User: How can a small binder cover exposed hydrophobic side chains while satisfying the lysines and arginines beside them? That is the problem at this site on a DUF488 domain-containing protein from Acidobacteriota.

Target: MRGGRPQISVKRVYDKPARTDGARILVDRLWPRGLKKEQAQLDAWLRDVAPSNELRKWFHEQPEQWIGFRKRYLKELAEPEAAEALQELYTFAAQRRHMSLLFASKNVERNNATVLKDLLEGMRKPPTGTGPVKASARERKIRRMPRR

Starting minibinder: MSNYFNFDELDDDDNEEEALRYARSYLRLAIKEFEFYLQSGGYEEYYKSYLNFLSIASYFFRQYLKLRRRRERQ

In silico complex, binder last:
Amino acid sequence: MRGGRPQISVKRVYDKPARTDGARILVDRLWPRGLKKEQAQLDAWLRDVAPSNELRKWFHEQPEQWIGFRKRYLKELAEPEAAEALQELYTFAAQRRHMSLLFASKNVERNNATVLKDLLEGMRKPPTGTGPVKASARERKIRRMPRR
Amino acid sequence: MSNYFNFDELDDDDNEEEALRYARSYLRLAIKEFEFYLQSGGYEEYYKSYLNFLSIASYFFRQYLKLRRRRERQ
Repeated sequence: MRGGRPQISVKRVYDKPARTDGARILVDRLWPRGLKKEQAQLDAWLRDVAPSNELRKWFHEQPEQWIGFRKRYLKELAEPEAAEALQELYTFAAQRRHMSLLFASKNVERNNATVLKDLLEGMRKPPTGTGPVKASARERKIRRMPRR
Repeated sequence: MSNYFNFDELDDDDNEEEALRYARSYLRLAIKEFEFYLQSGGYEEYYKSYLNFLSIASYFFRQYLKLRRRRERQ
């Protein structure tokens, strides 16, 4: 029986848990600063699906490079441990009516959780915050993240 | 297909071997989702996931082909 599509939301992990959150999945690599485990009410912590600390720091220092972040994150998700975690995340999404991807970043529109939401929903166009101001290939003079 | 992630705006810093490796990884994910689709009796969400991973795999495979053609011309 299908009642409707699985719903996927993104939410700051510091916001108060709600029953409308559904399954609560933390998708950051580091535990959120100042948050007690009991307060988080997580159904899972999928740290291997999160960007590397190197990628997180690079994007934090250069938040205008949203497109670059997404491409580099896709490459990280191709690595074996990340791909296994990504598969597990997709299984959660397929088996639950509601799921919330939790993250610590203050940038609520451009972060790892919003990338994962777009992937889970079959990204047909960039999120709203990636409008005409995003860098094109011909304007790319942006510093690259060091290779690993 | 290009509208999923607008890959045309991204830096093409992959080498030929890396691009193929990424394509294979996403293809494995796509195949697994298609198997789930079949096992579930056609649950639509698995088919959407299959198409999603396949489009990402296709992007990296096109990068591989582009890099290979460049090498073969040199």

Reply: The binder lays two helices over the target's Leu74, Ala78 and Tyr90, while an acidic loop meets the target's Lys71 and Lys75. All structures and binding outcomes here are predictions, with no measurements behind them. Each mutant is compared with the parent sequence, meaning the best design so far.

User: Should I expect N6D, Y22I and K48Q to boost binding?

Reply: No, expect a decline. The binder's Ile22 still meets target Lys75 and Ala78, and its Gln48 removes a like charge beside target Arg5. However, the binder shifts and its loop loses contact with target Ile67. No single substitution can be blamed.

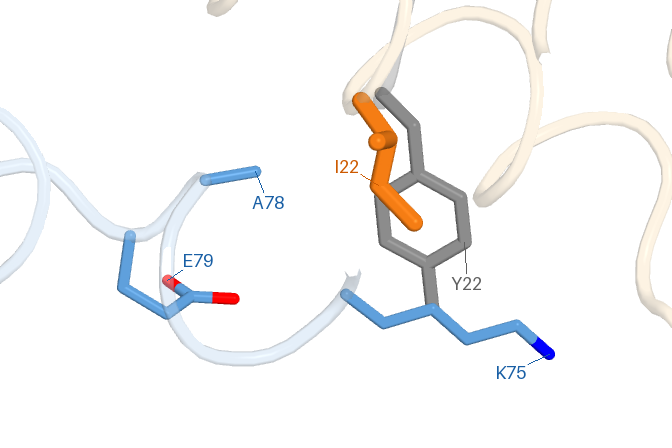
Y22I near target Lys75, Ala78 and Glu79, with the old side chain gray, the new one orange and target residues blue. Each close-up shows one of several predicted models, with close polar atoms joined by dashes; only those that persist from model to model count as bonds in the text.

User: So if I introduce N6D and E45M, does binding go down?

Reply: No, it is predicted to go up, and both enter the parent sequence. The binder's Met45 rests on target Pro6 as glutamate did, plausibly a better match for that nonpolar ring. Its Asp6 only grazes target Arg140, but its Phe7 settles against target Ile67, Arg70 and Lys71. Either substitution could be responsible.

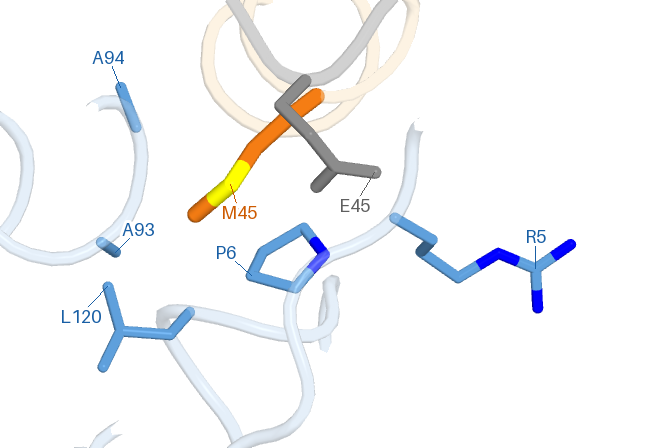
E45M near target Arg5, Pro6, Ala93, Ala94 and Leu120.

User: What does F53L do to affinity?

Reply: It lowers predicted affinity. Phe53, on the binder's second helix, spans target Leu86 and Tyr90, whereas leucine reaches only Tyr90. The larger ring probably fills this hydrophobic patch better.

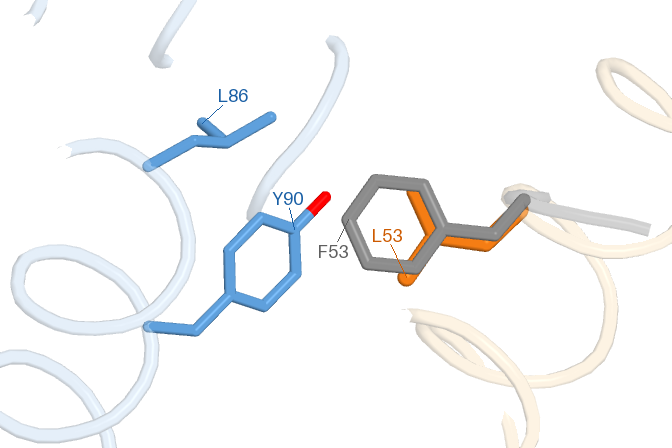
F53L near target Leu86 and Tyr90.

User: Gain, loss or no change from Y26F, M45E and N52D?

Reply: A large predicted loss, with no reliable placement of the binder. In the parent sequence, Tyr26 and Asn52 hydrogen-bond to the target backbone at Leu74 and Leu119, respectively. Neither new side chain can donate such a bond, and a charge returns beside target Pro6, so all three may contribute.

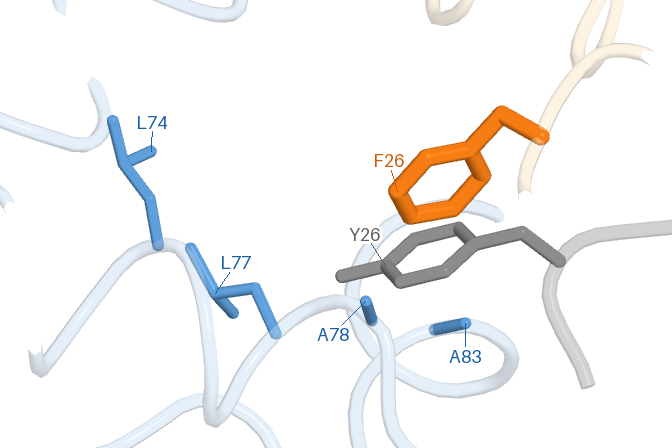
Y26F near target Leu74, Leu77, Ala78 and Ala83.

User: Good or bad for binding: D13Q?

Reply: Very bad, as modelled. Asp13 in the binder's loop forms salt bridges with target Arg72 and Arg144. Neutral glutamine finds no lasting partner and the binder moves, suggesting that the charge anchors the loop.

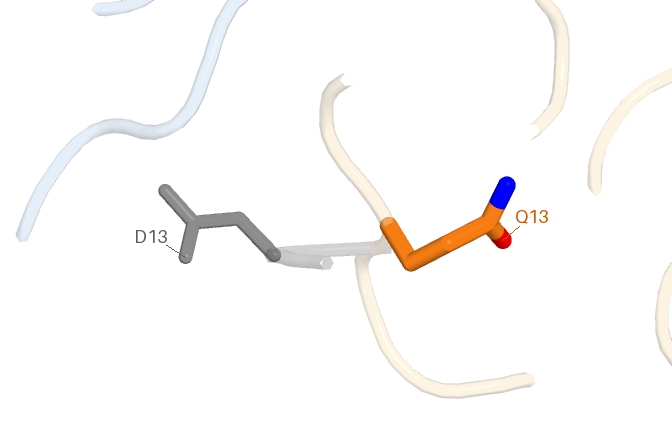
D13Q, with the old binder laid onto the new pose and no target residue close enough to draw.

User: Should I expect Y43F, N52T and I56R to boost binding?

Reply: No, expect a steep decline, with the bound arrangement uncertain. The binder's Ile56 lies at the edge of target Leu74 and Leu119, where arginine might bury an unpaired charge. Its effect cannot be separated from those of the other substitutions.

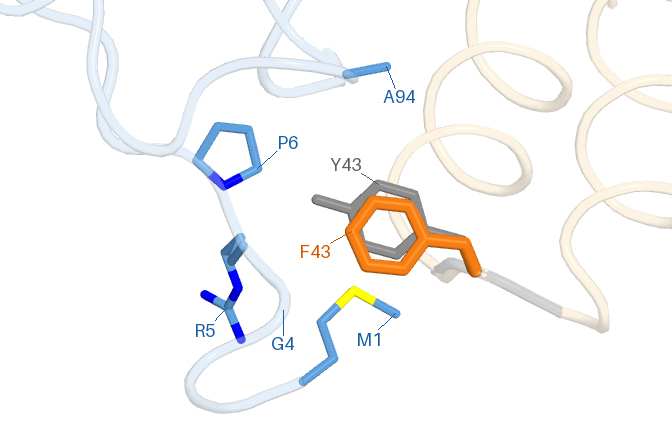
Y43F laid onto the earlier pose, near target Met1, Gly4, Pro6 and Ala94.

User: If I introduce D12W, does binding go down?

Reply: Yes, predicted binding drops sharply. The binder's Asp12 has a backbone hydrogen bond with target Arg144. Tryptophan instead lies against target Lys71, Leu74 and Lys75, while binder Tyr26 loses its packing against Leu74. The bulky ring seems to compete with an existing contact.

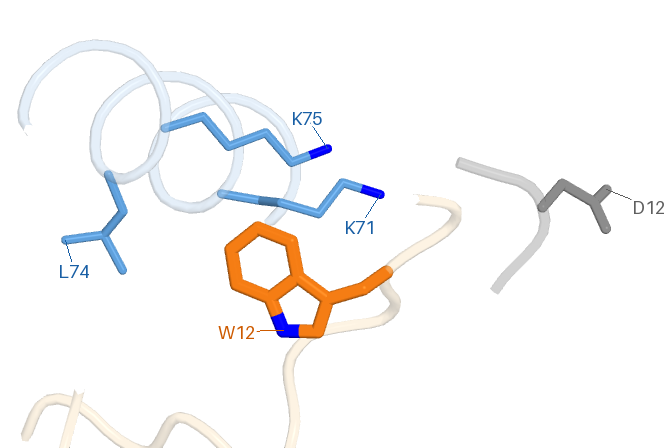
D12W near target Lys71, Leu74 and Lys75, with the old binder laid onto the new pose.

User: What does Y22L do to affinity?

Reply: It greatly lowers computed affinity. Tyr22, on the binder's first helix, covers target Lys75 and Ala78. Leucine keeps only Lys75, and binder Ser25 loses its hydrogen bond to the Ala78 backbone. Tyrosine may help seat this helix.

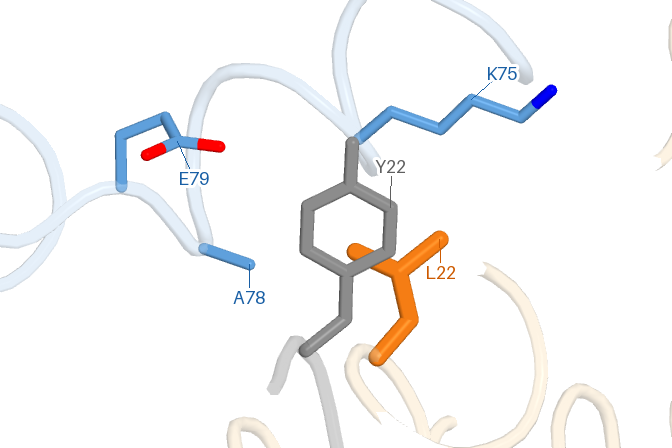
Y22L near target Lys75, Ala78 and Glu79.

User: Gain, loss or no change from D11T, M45W and N52F?

Reply: No real change is predicted, so the parent sequence stays. The binder's Trp45 reaches beyond target Pro6 to Tyr90, Ala93, Ala94 and Leu120, and its Phe52 spreads around target Met123. However, its Thr11 cannot keep aspartate's salt bridge to target Lys71, and its Phe7 loses packing. Gains and losses may cancel.

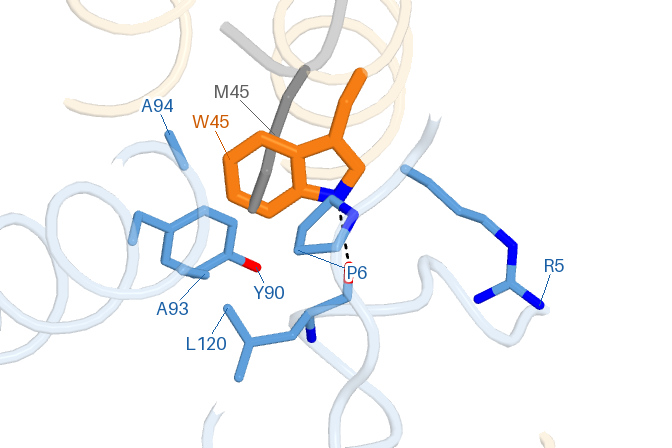
M45W near target Pro6, Tyr90, Ala93, Ala94 and Leu120.

User: Good or bad for binding: D14G with Y22H?

Reply: Very bad, by prediction. The binder's His22 retains tyrosine's partners, but its Gly14 gives up salt bridges to target Lys71 and Lys75. Lost charge and a floppier loop are plausible causes, though the smaller ring may also matter.

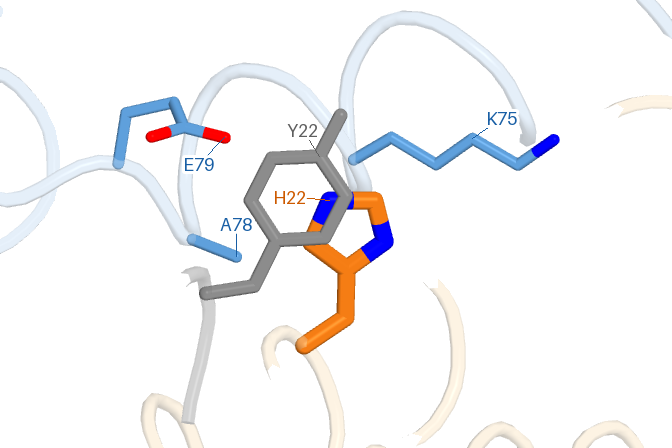
Y22H near target Lys75, Ala78 and Glu79.

User: Should I expect Y26F and Y43S to boost binding?

Reply: No, expect a decline. The binder's Phe26 still nestles against target Leu74 and Ala78 but lacks the hydroxyl that bonds to the Leu74 backbone. Its Ser43 also gives up tyrosine's contacts with target Met1 and Gly4, so the cost may be shared.

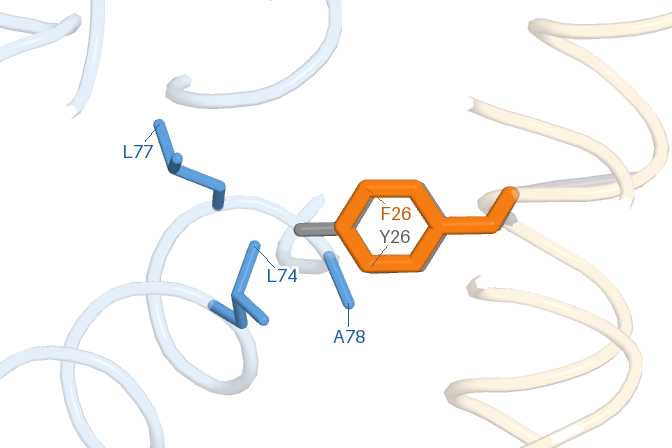
Y26F near target Leu74, Leu77 and Ala78.

User: So if I introduce Y26D and L29R, does binding go down?

Reply: Yes, it is expected to fall steeply, and no dependable bound structure emerges. The binder loses the ring covering target Leu74 and Ala78, along with the leucine against target Gln87. Charged replacements are probably costly to strip of water on this largely nonpolar stretch.

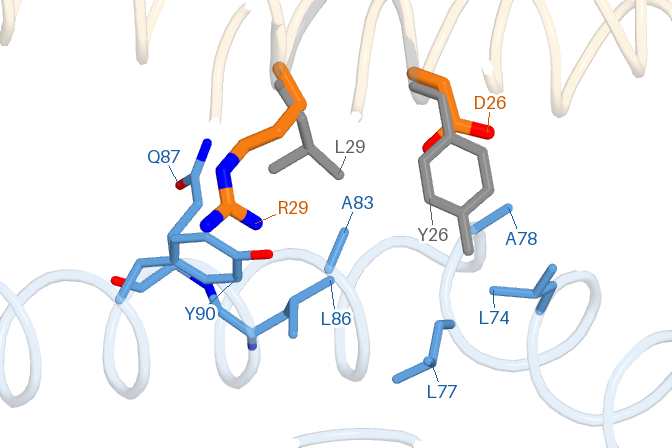
Y26D and L29R laid onto the earlier pose, near target Leu74, Ala78, Ala83 and Gln87.

User: What do F5V and M45V do to affinity?

Reply: They lower modelled affinity. Binder position 5 has no stable partner before or after, and binder Val45 still touches target Pro6. The binder shifts, but these contacts do not explain the decline.

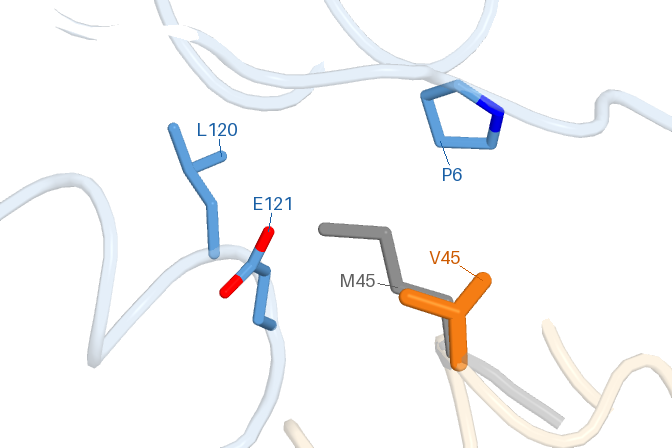
M45V near target Pro6, Leu120 and Glu121, with the old binder laid onto the new pose.

User: Gain, loss or no change from N52T?

Reply: A predicted gain, and it joins the parent sequence. The binder's Thr52 gives up asparagine's hydrogen bond to the target's Leu119 backbone and only brushes Tyr90, Leu119 and Gly122, while binder Phe5 gains contact with Leu119. A compact side chain may let the helix settle differently, though the contacts offer no clear cause. The result also suggests that N52T is not the culprit in the mutant with Y43F and I56R.

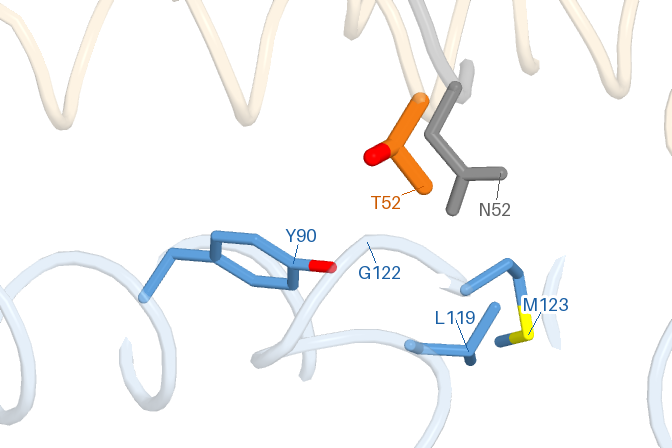
N52T near target Tyr90, Leu119, Gly122 and Met123.

User: Good or bad for binding: L29M, Y43N and S58D?

Reply: Good, as predicted, and all three pass into the parent sequence. The binder's flexible Met29 keeps leucine's contact with target Ala83 and adds packing and a backbone hydrogen bond with Gln87. Its Asn43 bonds to the target backbone at Ala94, where tyrosine bonded at Gly4, while its position 58 remains without a steady partner. Binder Asp6 also gains a salt bridge to target Arg70. The credit belongs to the set.

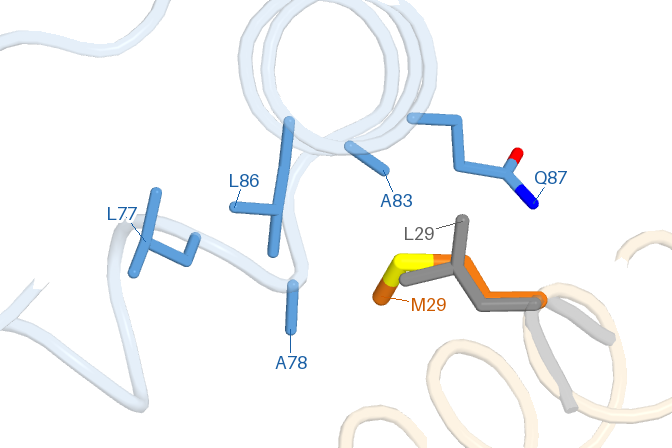
L29M near target Leu77, Ala78, Ala83, Leu86 and Gln87.

User: Should I expect D6N, D8E and K48Y to boost binding?

Reply: No, a decline is likely. The binder's Asn6 loses aspartate's contact with target Ile67 and salt bridge to Arg70, a plausible cause. However, its position 48 also moves from target Gly122 to Arg5. Its position 8 has no lasting contact either way.

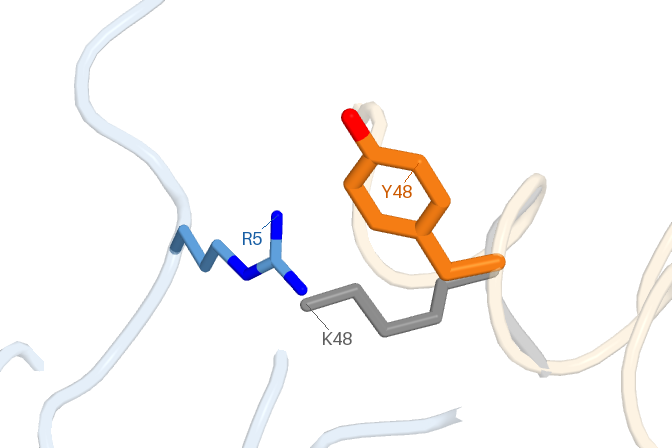
K48Y near target Arg5, with the old binder laid onto the new pose.

User: If I introduce D13Q and Y26L, does binding go down?

Reply: Yes, computed binding drops sharply, leaving the binder's placement in doubt. Glutamine cannot keep the salt bridge to target Arg72, and leucine lacks the ring and hydroxyl that engage target Leu74. D13Q alone is already costly in an earlier parent sequence, so leucine's share is unclear.

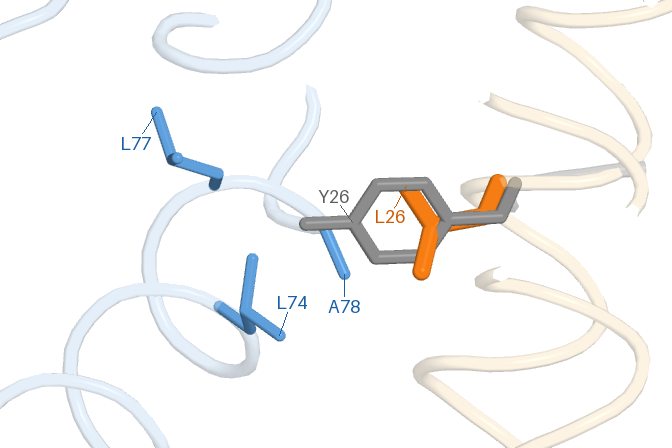
Y26L laid onto the earlier pose, near target Leu74, Leu77 and Ala78.

User: What do S2E and N3F do to affinity?

Reply: Nothing meaningful; predicted affinity holds steady, and neither is kept. At previously little-used positions, the binder's Glu2 pairs with target Lys125 and its Phe3 covers target Leu119 and Met123. But binder Phe5, Thr52 and Ile56 all lose Met123, so the mutant appears simply to trade contacts.

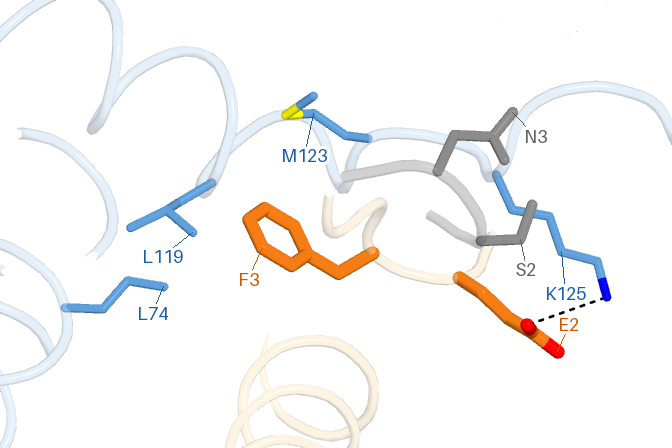
N3F and S2E near target Leu119, Met123 and Lys125, with the old binder laid onto the new pose.

User: Gain, loss or no change from S2E, N3F and D13E?

Reply: A predicted loss. Since the first two are neutral together, D13E is the likely cause. The binder's Glu13 only skims target Arg72, losing aspartate's salt bridge, and its Asp6 and Asp11 lose their bridges too. The charge is unchanged, so side-chain length seems to matter.

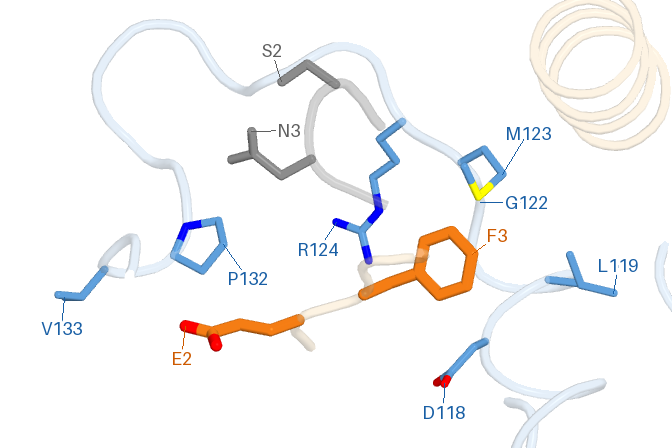
N3F and S2E near target Asp118, Met123 and Pro132, with the old binder laid onto the new pose.

User: Which design is best overall?

Reply: The one carrying N6D, L29M, Y43N, E45M, N52T and S58D. It is predicted to bind far better than the start, with a confidently modelled interface.

Final sequence: MSNYFDFDELDDDDNEEEALRYARSYLRMAIKEFEFYLQSGGNEMYYKSYLTFLSIADYFFRQYLKLRRRRERQ

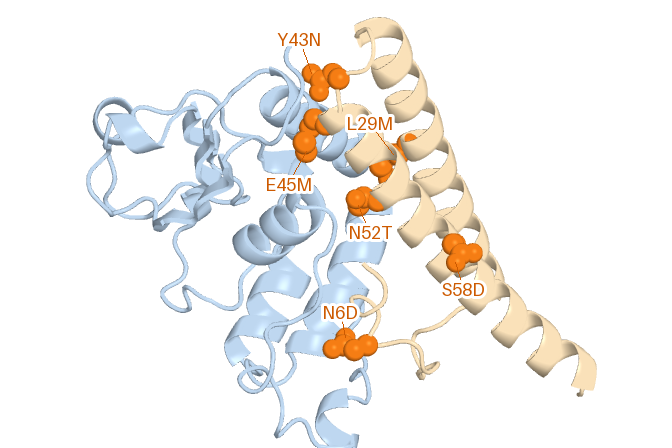
The final complex, with the target pale blue, the binder pale orange and side chains that differ from the start as orange spheres.

User: What does this target want from a binder?

Reply: The predictions favor an aromatic core beside an acidic loop. In the core, binder Tyr22 and Tyr26 cover the target helix from Leu74 to Ala78, with Tyr26 bonding to its backbone, and binder Phe53 spans target Leu86 and Tyr90. In the loop, binder aspartates 6, 11, 13 and 14 pair with target Arg70, Lys71, Arg72 and Lys75. The evidence is clearest for Asp13, where both charge and short reach appear important.

Around these, the favored binder has a compact Thr52 and, on evidence from combined substitutions, flexible nonpolar Met29 and Met45 and a hydrogen-bonding Asn43. The predictions argue against shrinking the core aromatics, neutralizing the loop's salt bridges, placing charges against the hydrophobic patch, or adding bulky rings that merely displace existing contacts.